The target is a DUF2442 domain-containing protein from Pseudomonas. The site on it is formed by helical segments, a strand and the adjoining loops, and the binder is an antibody Fv.

Target sequence: MISKAKIKSVKPAPGKHALQVEFVNGKRYDVDLREHVRQFPALKPLEDLSLFATAQLGEWGFDVSWGDEIELAAVTLHRLALEQAGEVMPS

Starting design: VH: QVQLQESGPGLVKPSETLSLTCTVSGFLILPSGIHWVRQAPGKGLEWLGVIYLIHAHAYNTPFTSRLTISVDTSKNQFSLKLSSVTAADTAVYYCARSDLDYIDHWGQGTLVTVSS VL: EIVLTQSPDFQSVTPKEKVTITCRASQSVGSWLHWYQQKPDQSPKLLIKHRSESMSGIPSRFSGSGSGTDFTLTINSLEAEDAATYYCQQFYISPGTFGQGTKLEIK

In silico complex, binder last:
Amino acid sequence: MISKAKIKSVKPAPGKHALQVEFVNGKRYDVDLREHVRQFPALKPLEDLSLFATAQLGEWGFDVSWGDEIELAAVTLHRLALEQAGEVMPS
Amino acid sequence: QVQLQESGPGLVKPSETLSLTCTVSGFLILPSGIHWVRQAPGKGLEWLGVIYLIHAHAYNTPFTSRLTISVDTSKNQFSLKLSSVTAADTAVYYCARSDLDYIDHWGQGTLVTVSS
Amino acid sequence: EIVLTQSPDFQSVTPKEKVTITCRASQSVGSWLHWYQQKPDQSPKLLIKHRSESMSGIPSRFSGSGSGTDFTLTINSLEAEDAATYYCQQFYISPGTFGQGTKLEIK
């Protein structure tokens, strides 16, 4: 699970609260974070699309960060990617 | 009913890593945040950071280089690590739960003294 | 970062009097401002959430008001047990911040 969730590249989708994520297995997904930005108070600054667009892949591919302060784990992005694409989560 | 209990060593040497665990009993809903807040002797409350069950966190700016907050959701255990401590890090450390933007449950706190 | 500035820092008060504590935010937090009471050697306790919503079990003499950048905690008819330090707090925008605290003592 964790090794499959390692991220190879991430790019913020233009004009919306979504990330274009490629995992190390080569699979690519658009991951919608709009509800997460609204639901979790610590993520609320990301409502600002200019801040959201600063998304950067962590050094080891296990997280995505916005500046030094806000971070989301790759395992969570992988779960959301599969869920939103209608794919079955590995057990 | 949510209860929080901090645990960890009460004495840490300068330059070492302060390590604390918060054990949460009771039910946490998905948007619940676990916060770490500290209070130096005779001083006010200082917010350190928050982590959610979705493994998202946010840190207070002065601590971004030294602070790690993590969660083990299978055990309802939350961890704080603060590296390179000095005497200025001597404080009572609280873990606390928020449902939204307000903290409604606090642990009893644990004093950590940084001394050689 | 949203800076919360409380006033006064300290006040010595006679029982039965009305006490007003203010909290000013460096930018608007709407109604998302909370008040805590901390007695000596105790954890903070949430008194009022979202500007004016009293928590269960909080005496009716405590009330909150304000909006935007200016907020007030009022204690009508102060009692001796109200001697404590009071903090305002926001987590409307990360990082969460606390006011510097207001210490009340009873004469």

All structures and binding changes described here are computed predictions, with no experimental measurement behind them. Residues are numbered sequentially along each chain, not by an antibody scheme.

## Step 1: Light-chain S94A

Light-chain S94, in CDR-L3, rests against target A42. What happens when S94A removes its hydroxyl?

Result: Predicted binding is essentially unchanged, and the starting design remains the running best. The alanine has no lasting target contact. The pose shifts, bringing heavy-chain L100 onto target F40, while target A42 loses its hydrogen bond to heavy-chain Y52 and its contact with light-chain F91. These changes may offset one another.

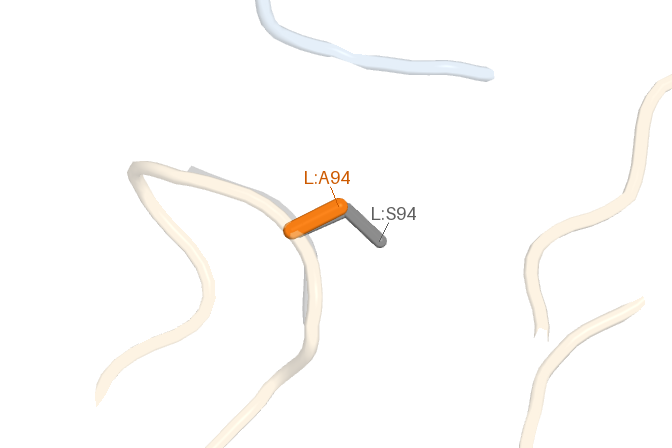
Light-chain S94A, with the old side chain (gray) overlaid on the new (orange); target residues, otherwise blue, are too distant to appear. Only one of the repeated predictions is pictured each time, with dashes for its possible hydrogen bonds; the description keeps to bonds found in a majority of the models.

## Step 2: Heavy-chain Y52I

In CDR-H2, heavy-chain Y52 lies against target F40, P41 and A42 and hydrogen-bonds to the A42 backbone. Can isoleucine take its place?

Result: Y52I is predicted to impair binding severely and is dropped. The complex cannot be modelled reliably, but isoleucine has neither the broad ring nor the hydroxyl, a plausible cause.

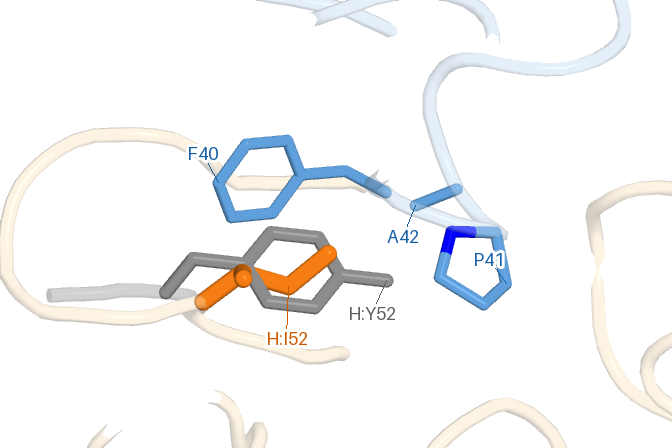
Heavy-chain Y52I, overlaid on the earlier pose beside target F40, P41 and A42.

## Step 3: Heavy-chain A58R

Heavy-chain A58, also in CDR-H2, only grazes target A42, E69 and I70. What does a long, positive arginine do here?

Result: A large loss of binding is predicted, so alanine stays. No dependable pose emerges; arginine may simply be too big, despite the acidic residue nearby.

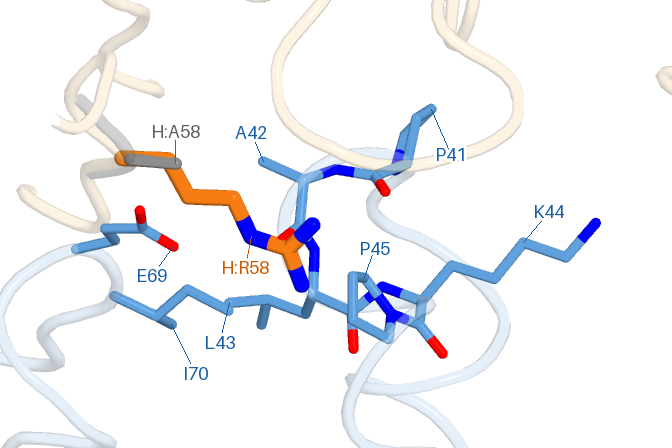
Heavy-chain A58R, overlaid on the earlier pose near target A42, E69 and I70.

## Step 4: Light-chain F91D

The ring of light-chain F91, in CDR-L3, meets target P41 and A42. How does aspartate compare?

Result: F91D is predicted to impair binding greatly and is not kept. Its pose is uncertain, but replacing a ring with a charge beside two nonpolar residues is likely to be costly.

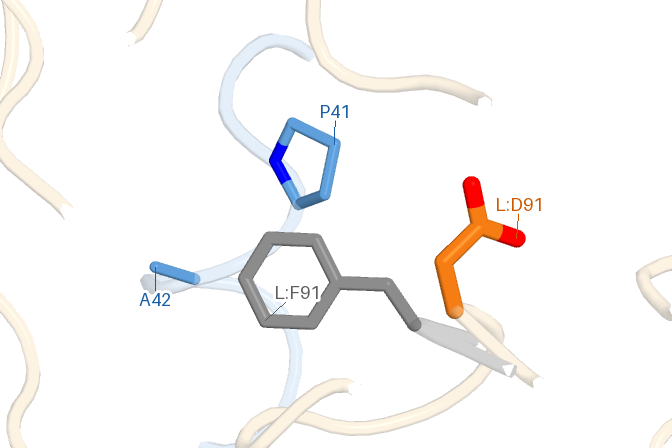
Light-chain F91D, overlaid on the earlier pose beside target P41 and A42.

## Step 5: Heavy-chain H55L

Heavy-chain H55, in CDR-H2, shares a backbone hydrogen bond with target A73. Does changing its side chain to leucine matter?

Result: H55L is predicted to improve binding and gives the new running best. Leucine keeps the hydrogen bond and also packs against A73, suggesting that a nonpolar side chain suits this spot. Heavy-chain A58 settles against target A42, and heavy-chain L100 against target Q39 and F40. Meanwhile, heavy-chain Y52 loses its contact with target P41 and its hydrogen bond, and light-chain F91 leaves target A42.

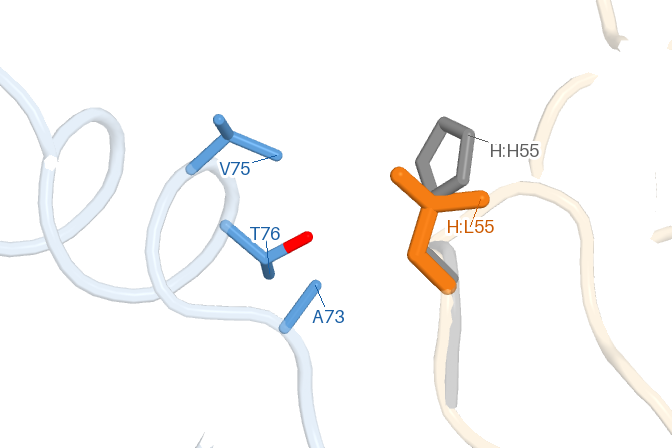
Heavy-chain H55L with target A73, V75 and T76.

## Step 6: Heavy-chain H57K

Heavy-chain H57, in CDR-H2, lies against target E71, hydrogen-bonding through both backbone and side chain. What follows from a change to lysine?

Result: H57K is predicted to improve binding greatly and joins H55L in the running best. The backbone bond and packing persist, while a salt bridge replaces the side-chain hydrogen bond. Lysine's full positive charge probably complements E71 better than a mostly neutral histidine does.

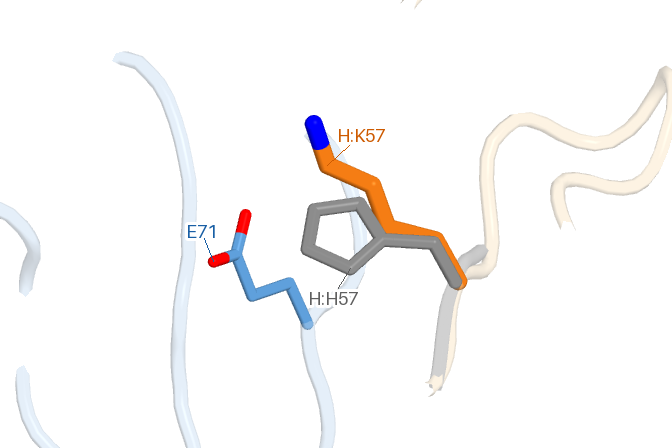
Heavy-chain H57K with target E71.

## Step 7: Heavy-chain K57Y and Y59R, light-chain F91D

Heavy-chain K57 pairs with target E71, its CDR-H2 neighbour Y59 bonds backbone to backbone with target E69, and light-chain F91 touches target P41. How do these three mutations fare together?

Result: The combination is predicted to impair binding sharply, and none is kept. Heavy-chain Y57 trades the salt bridge for a hydrogen bond, while R59 forms its own bridge to target E71 and bonds to the target D68 backbone. Light-chain D91 hardly reaches P41, and light-chain I93 and S94 lose contacts with target K44 and P41. Step 4 makes F91D a suspect, but the effects cannot be separated.

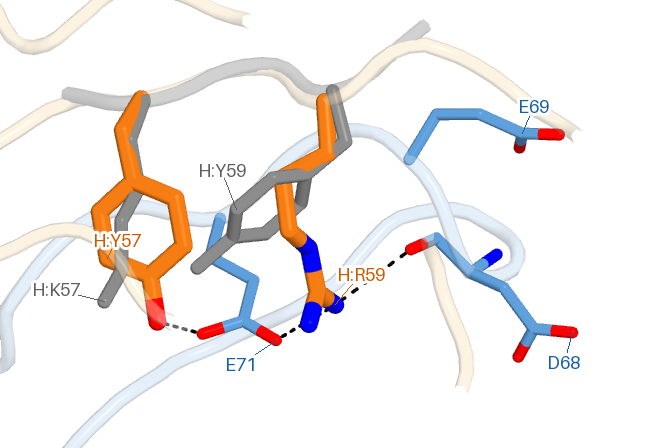
Heavy-chain K57Y and Y59R with target D68, E69 and E71.

## Step 8: Heavy-chain A58N and Y59R, light-chain S94I

Heavy-chain A58 touches target A42, and heavy-chain Y59 bonds to the target E69 backbone. Light-chain S94 now sits against target A42 and P45, with a backbone bond to P41. What comes of changing all three?

Result: Predicted binding falls steeply, and the running best stands. Without a trustworthy pose, crowding where two small residues were enlarged is only a possibility, and no single mutation can be blamed.

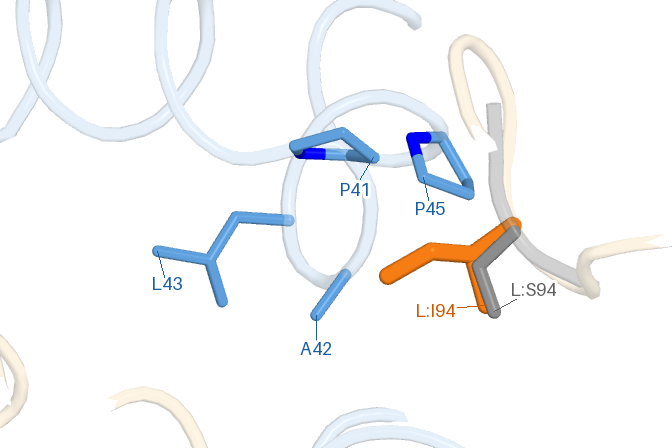
Light-chain S94I, overlaid on the earlier pose near target P41, A42 and P45.

## Step 9: Heavy-chain P31Y

Heavy-chain P31, in CDR-H1, just brushes target F40. What is the effect of tyrosine?

Result: P31Y is predicted to impair binding and is set aside. Tyrosine does pack against F40, so the contacts do not explain the loss. Proline's rigidity may help shape the loop.

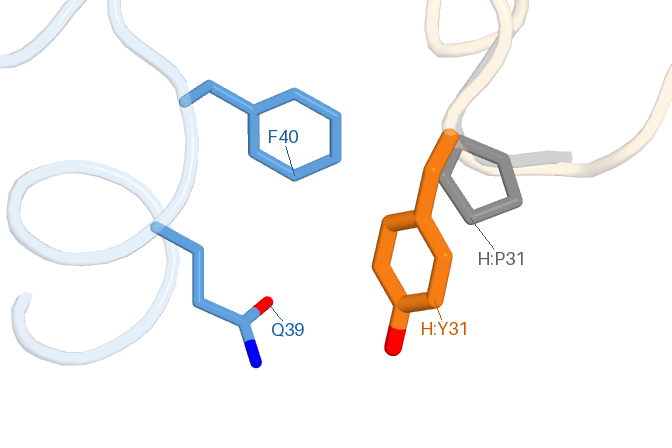
Heavy-chain P31Y with target Q39 and F40.

## Step 10: Heavy-chain I29D, P31Y and A56I

Heavy-chain I29, in CDR-H1, has no persistent target contact. On the same chain, P31 brushes target F40, and A56, in CDR-H2, touches target L43. How does this trio of mutations perform?

Result: Together they are predicted to improve binding, and all three enter the running best. On the heavy chain, I56 spans target F40 and L43, Y31 meets F40, I54 gains packing with target T76, and D29 still makes no stable contact. Since P31Y alone is unfavorable, better hydrophobic filling by A56I is a plausible explanation, though it is never separated from I29D.

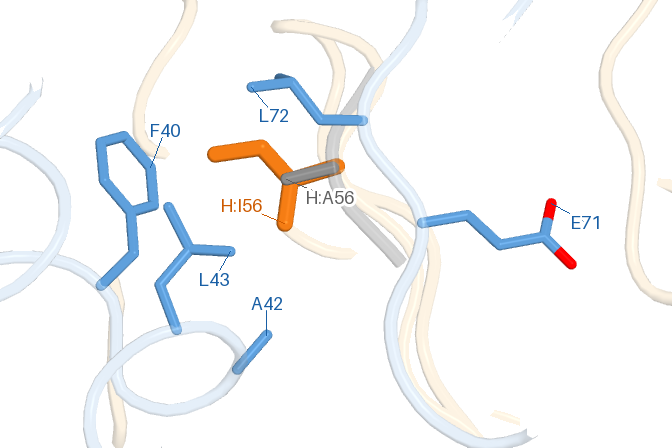
Heavy-chain A56I with target F40, L43 and L72.

## Step 11: Heavy-chain L55E

Heavy-chain L55 lies against target A73 and bonds to its backbone. How does glutamate do instead?

Result: L55E is predicted to impair binding, so leucine remains. Both A73 contacts survive, and heavy-chain I56 even reaches target L72. The cost may come from partly burying a charge on a nonpolar surface.

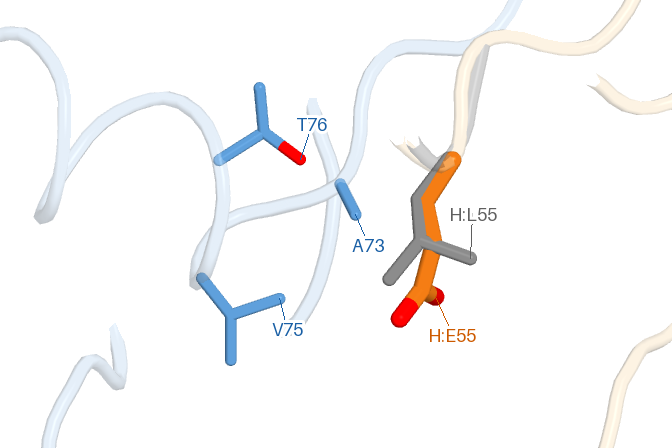
Heavy-chain L55E with target A73, V75 and T76.

## Step 12: Light-chain F91W

Light-chain F91 rests on target P41. Does tryptophan's larger ring system make a difference?

Result: Modelled binding stays about level, and phenylalanine is retained. Tryptophan covers the same proline, while heavy-chain L100 exchanges target P41 for Q39. Either aromatic residue appears adequate.

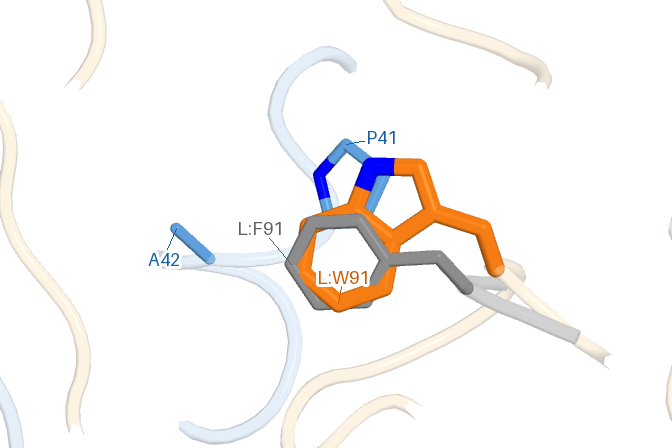
Light-chain F91W with target P41 and A42.

## Step 13: Light-chain S94Y

Light-chain S94 contacts target A42 and P45 and the P41 backbone. What happens with tyrosine here?

Result: The mutation is predicted to impair binding and is discarded. Tyrosine keeps those contacts and adds target E69, and light-chain F91 regains target A42. However, heavy-chain K57 loses its salt bridge to target E71, suggesting that the added bulk disturbs the neighbouring interface.

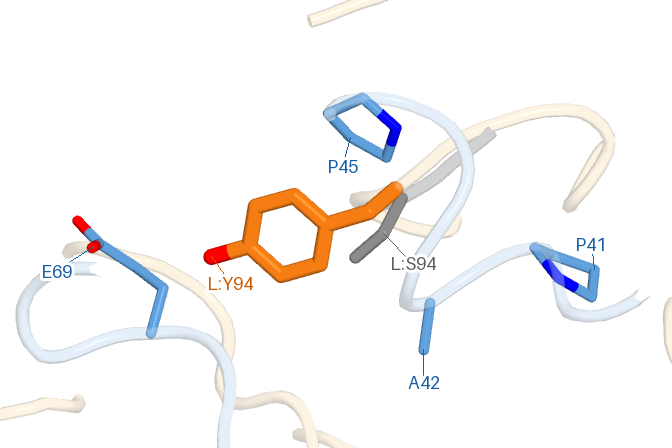
Light-chain S94Y with target P41, A42, P45 and E69.

## Step 14: Light-chain S94N

What if the same serine, beside target P41, A42 and P45, becomes asparagine?

Result: Weaker binding is predicted, and serine stays. Asparagine makes the same contacts and light-chain F91 again gains target A42, so the contacts offer no clear cause. Alanine's earlier tolerance suggests that small size matters here.

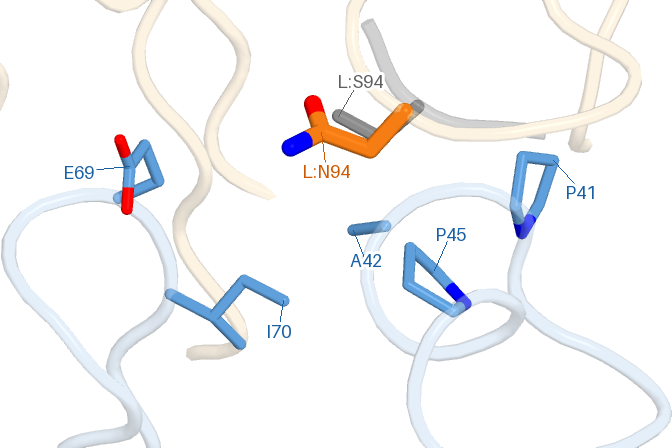
Light-chain S94N with target P41, A42, P45, E69 and I70.

## Step 15: Heavy-chain A58M

Heavy-chain A58 sits against target A42. How does a flexible, nonpolar methionine fare?

Result: A58M is predicted to impair binding severely, leaving the running best as it is. Methionine touches target E69 and I70 as well as A42, but these extra contacts may reflect crowding between the target's helix and strand.

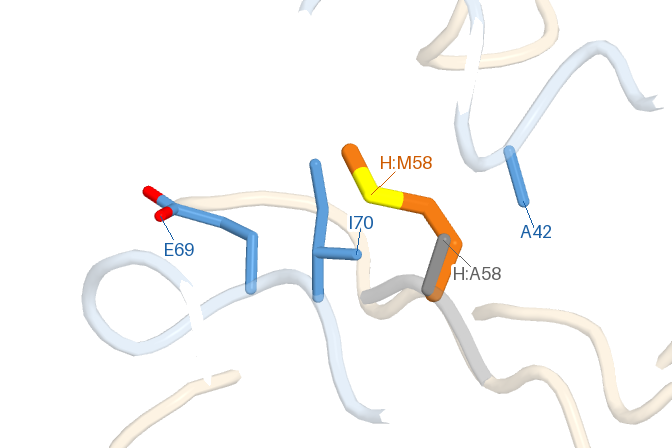
Heavy-chain A58M with target A42, E69 and I70.

## Step 16: Light-chain F91Y

Light-chain F91 covers target P41. What does adding a hydroxyl to its ring do?

Result: Little change in binding is predicted, and F91Y is not adopted. Tyrosine keeps the P41 contact and hydrogen-bonds to the target A42 backbone, which may only repay the cost of taking those groups out of water.

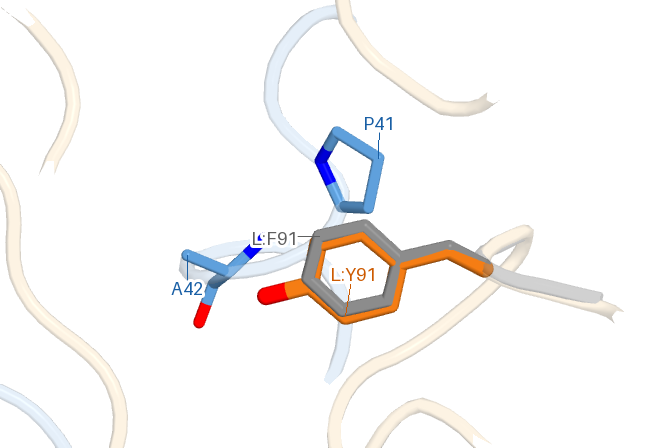
Light-chain F91Y with target P41 and A42.

## Step 17: Heavy-chain I56K

Heavy-chain I56 lies against target F40 and L43. What is the effect of lysine there?

Result: I56K is predicted to impair binding greatly, so isoleucine stays. The variant cannot be placed reliably, but a charge would probably be poorly accommodated among these hydrophobic residues.

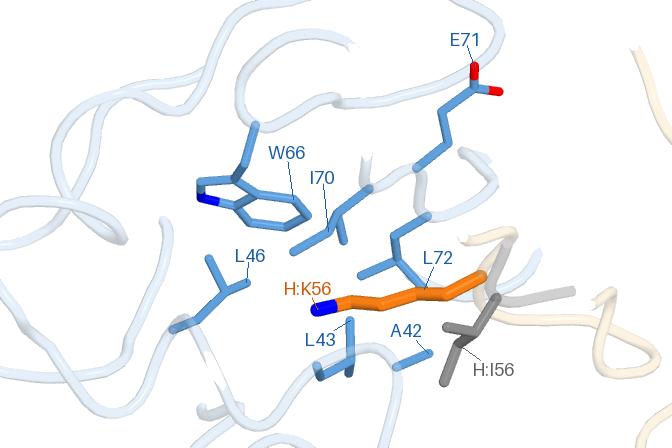
Heavy-chain I56K, overlaid on the earlier pose near target L43, I70 and L72.

## Step 18: Heavy-chain A58Q

How does polar glutamine compare with heavy-chain A58, which touches target A42?

Result: Predicted binding is far weaker, and alanine is kept. Glutamine reaches target A42 and E69, while heavy-chain Y52 loses its A42 contact. Charged, nonpolar and polar replacements all fare badly, pointing to size as the likely limit.

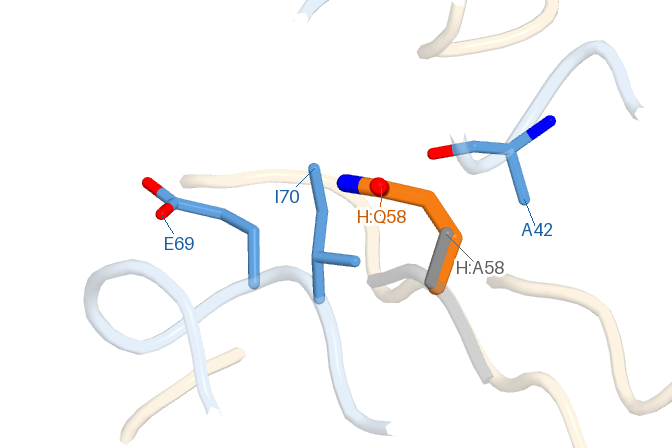
Heavy-chain A58Q with target A42, E69 and I70.

## The final design and what the target favors

The overall best comes from step 10 and carries heavy-chain I29D, P31Y, H55L, A56I and H57K, with the light chain unchanged. It is predicted to bind far better than the starting design.

Final design: VH: QVQLQESGPGLVKPSETLSLTCTVSGFLDLYSGIHWVRQAPGKGLEWLGVIYLILIKAYNTPFTSRLTISVDTSKNQFSLKLSSVTAADTAVYYCARSDLDYIDHWGQGTLVTVSS VL: EIVLTQSPDFQSVTPKEKVTITCRASQSVGSWLHWYQQKPDQSPKLLIKHRSESMSGIPSRFSGSGSGTDFTLTINSLEAEDAATYYCQQFYISPGTFGQGTKLEIK

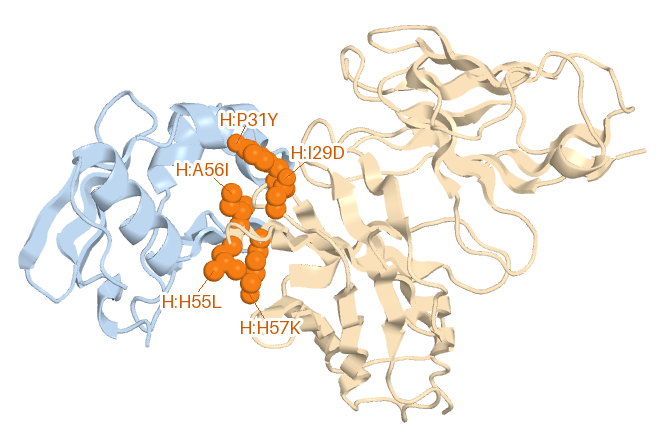
The final complex, with the target pale blue, the binder pale orange and the side chains that differ from the start as orange spheres.

The predictions favor a CDR-H2 whose backbone pairs with the target strand at E69, E71 and A73. Along this heavy-chain stretch, they prefer nonpolar leucine at 55 against target A73, positive lysine at 57 opposite target E71, and small alanine at 58. Heavy-chain Y52 supplies a ring over target F40 and A42, and hydrophobic heavy-chain I56 appears to suit target F40 and L43, though it arrives only in combination.

On the light chain, the predictions favor an aromatic residue at 91 over target P41, with phenylalanine, tryptophan and tyrosine about equal, and a small residue at 94.

They argue against glutamate at heavy-chain 55, lysine at heavy-chain 56 and aspartate at light-chain 91, each a charge against a nonpolar surface. They also disfavor heavy-chain Y52I, heavy-chain P31Y on its own, and added bulk at heavy-chain 58 or light-chain 94, even when the larger side chain touches more of the target.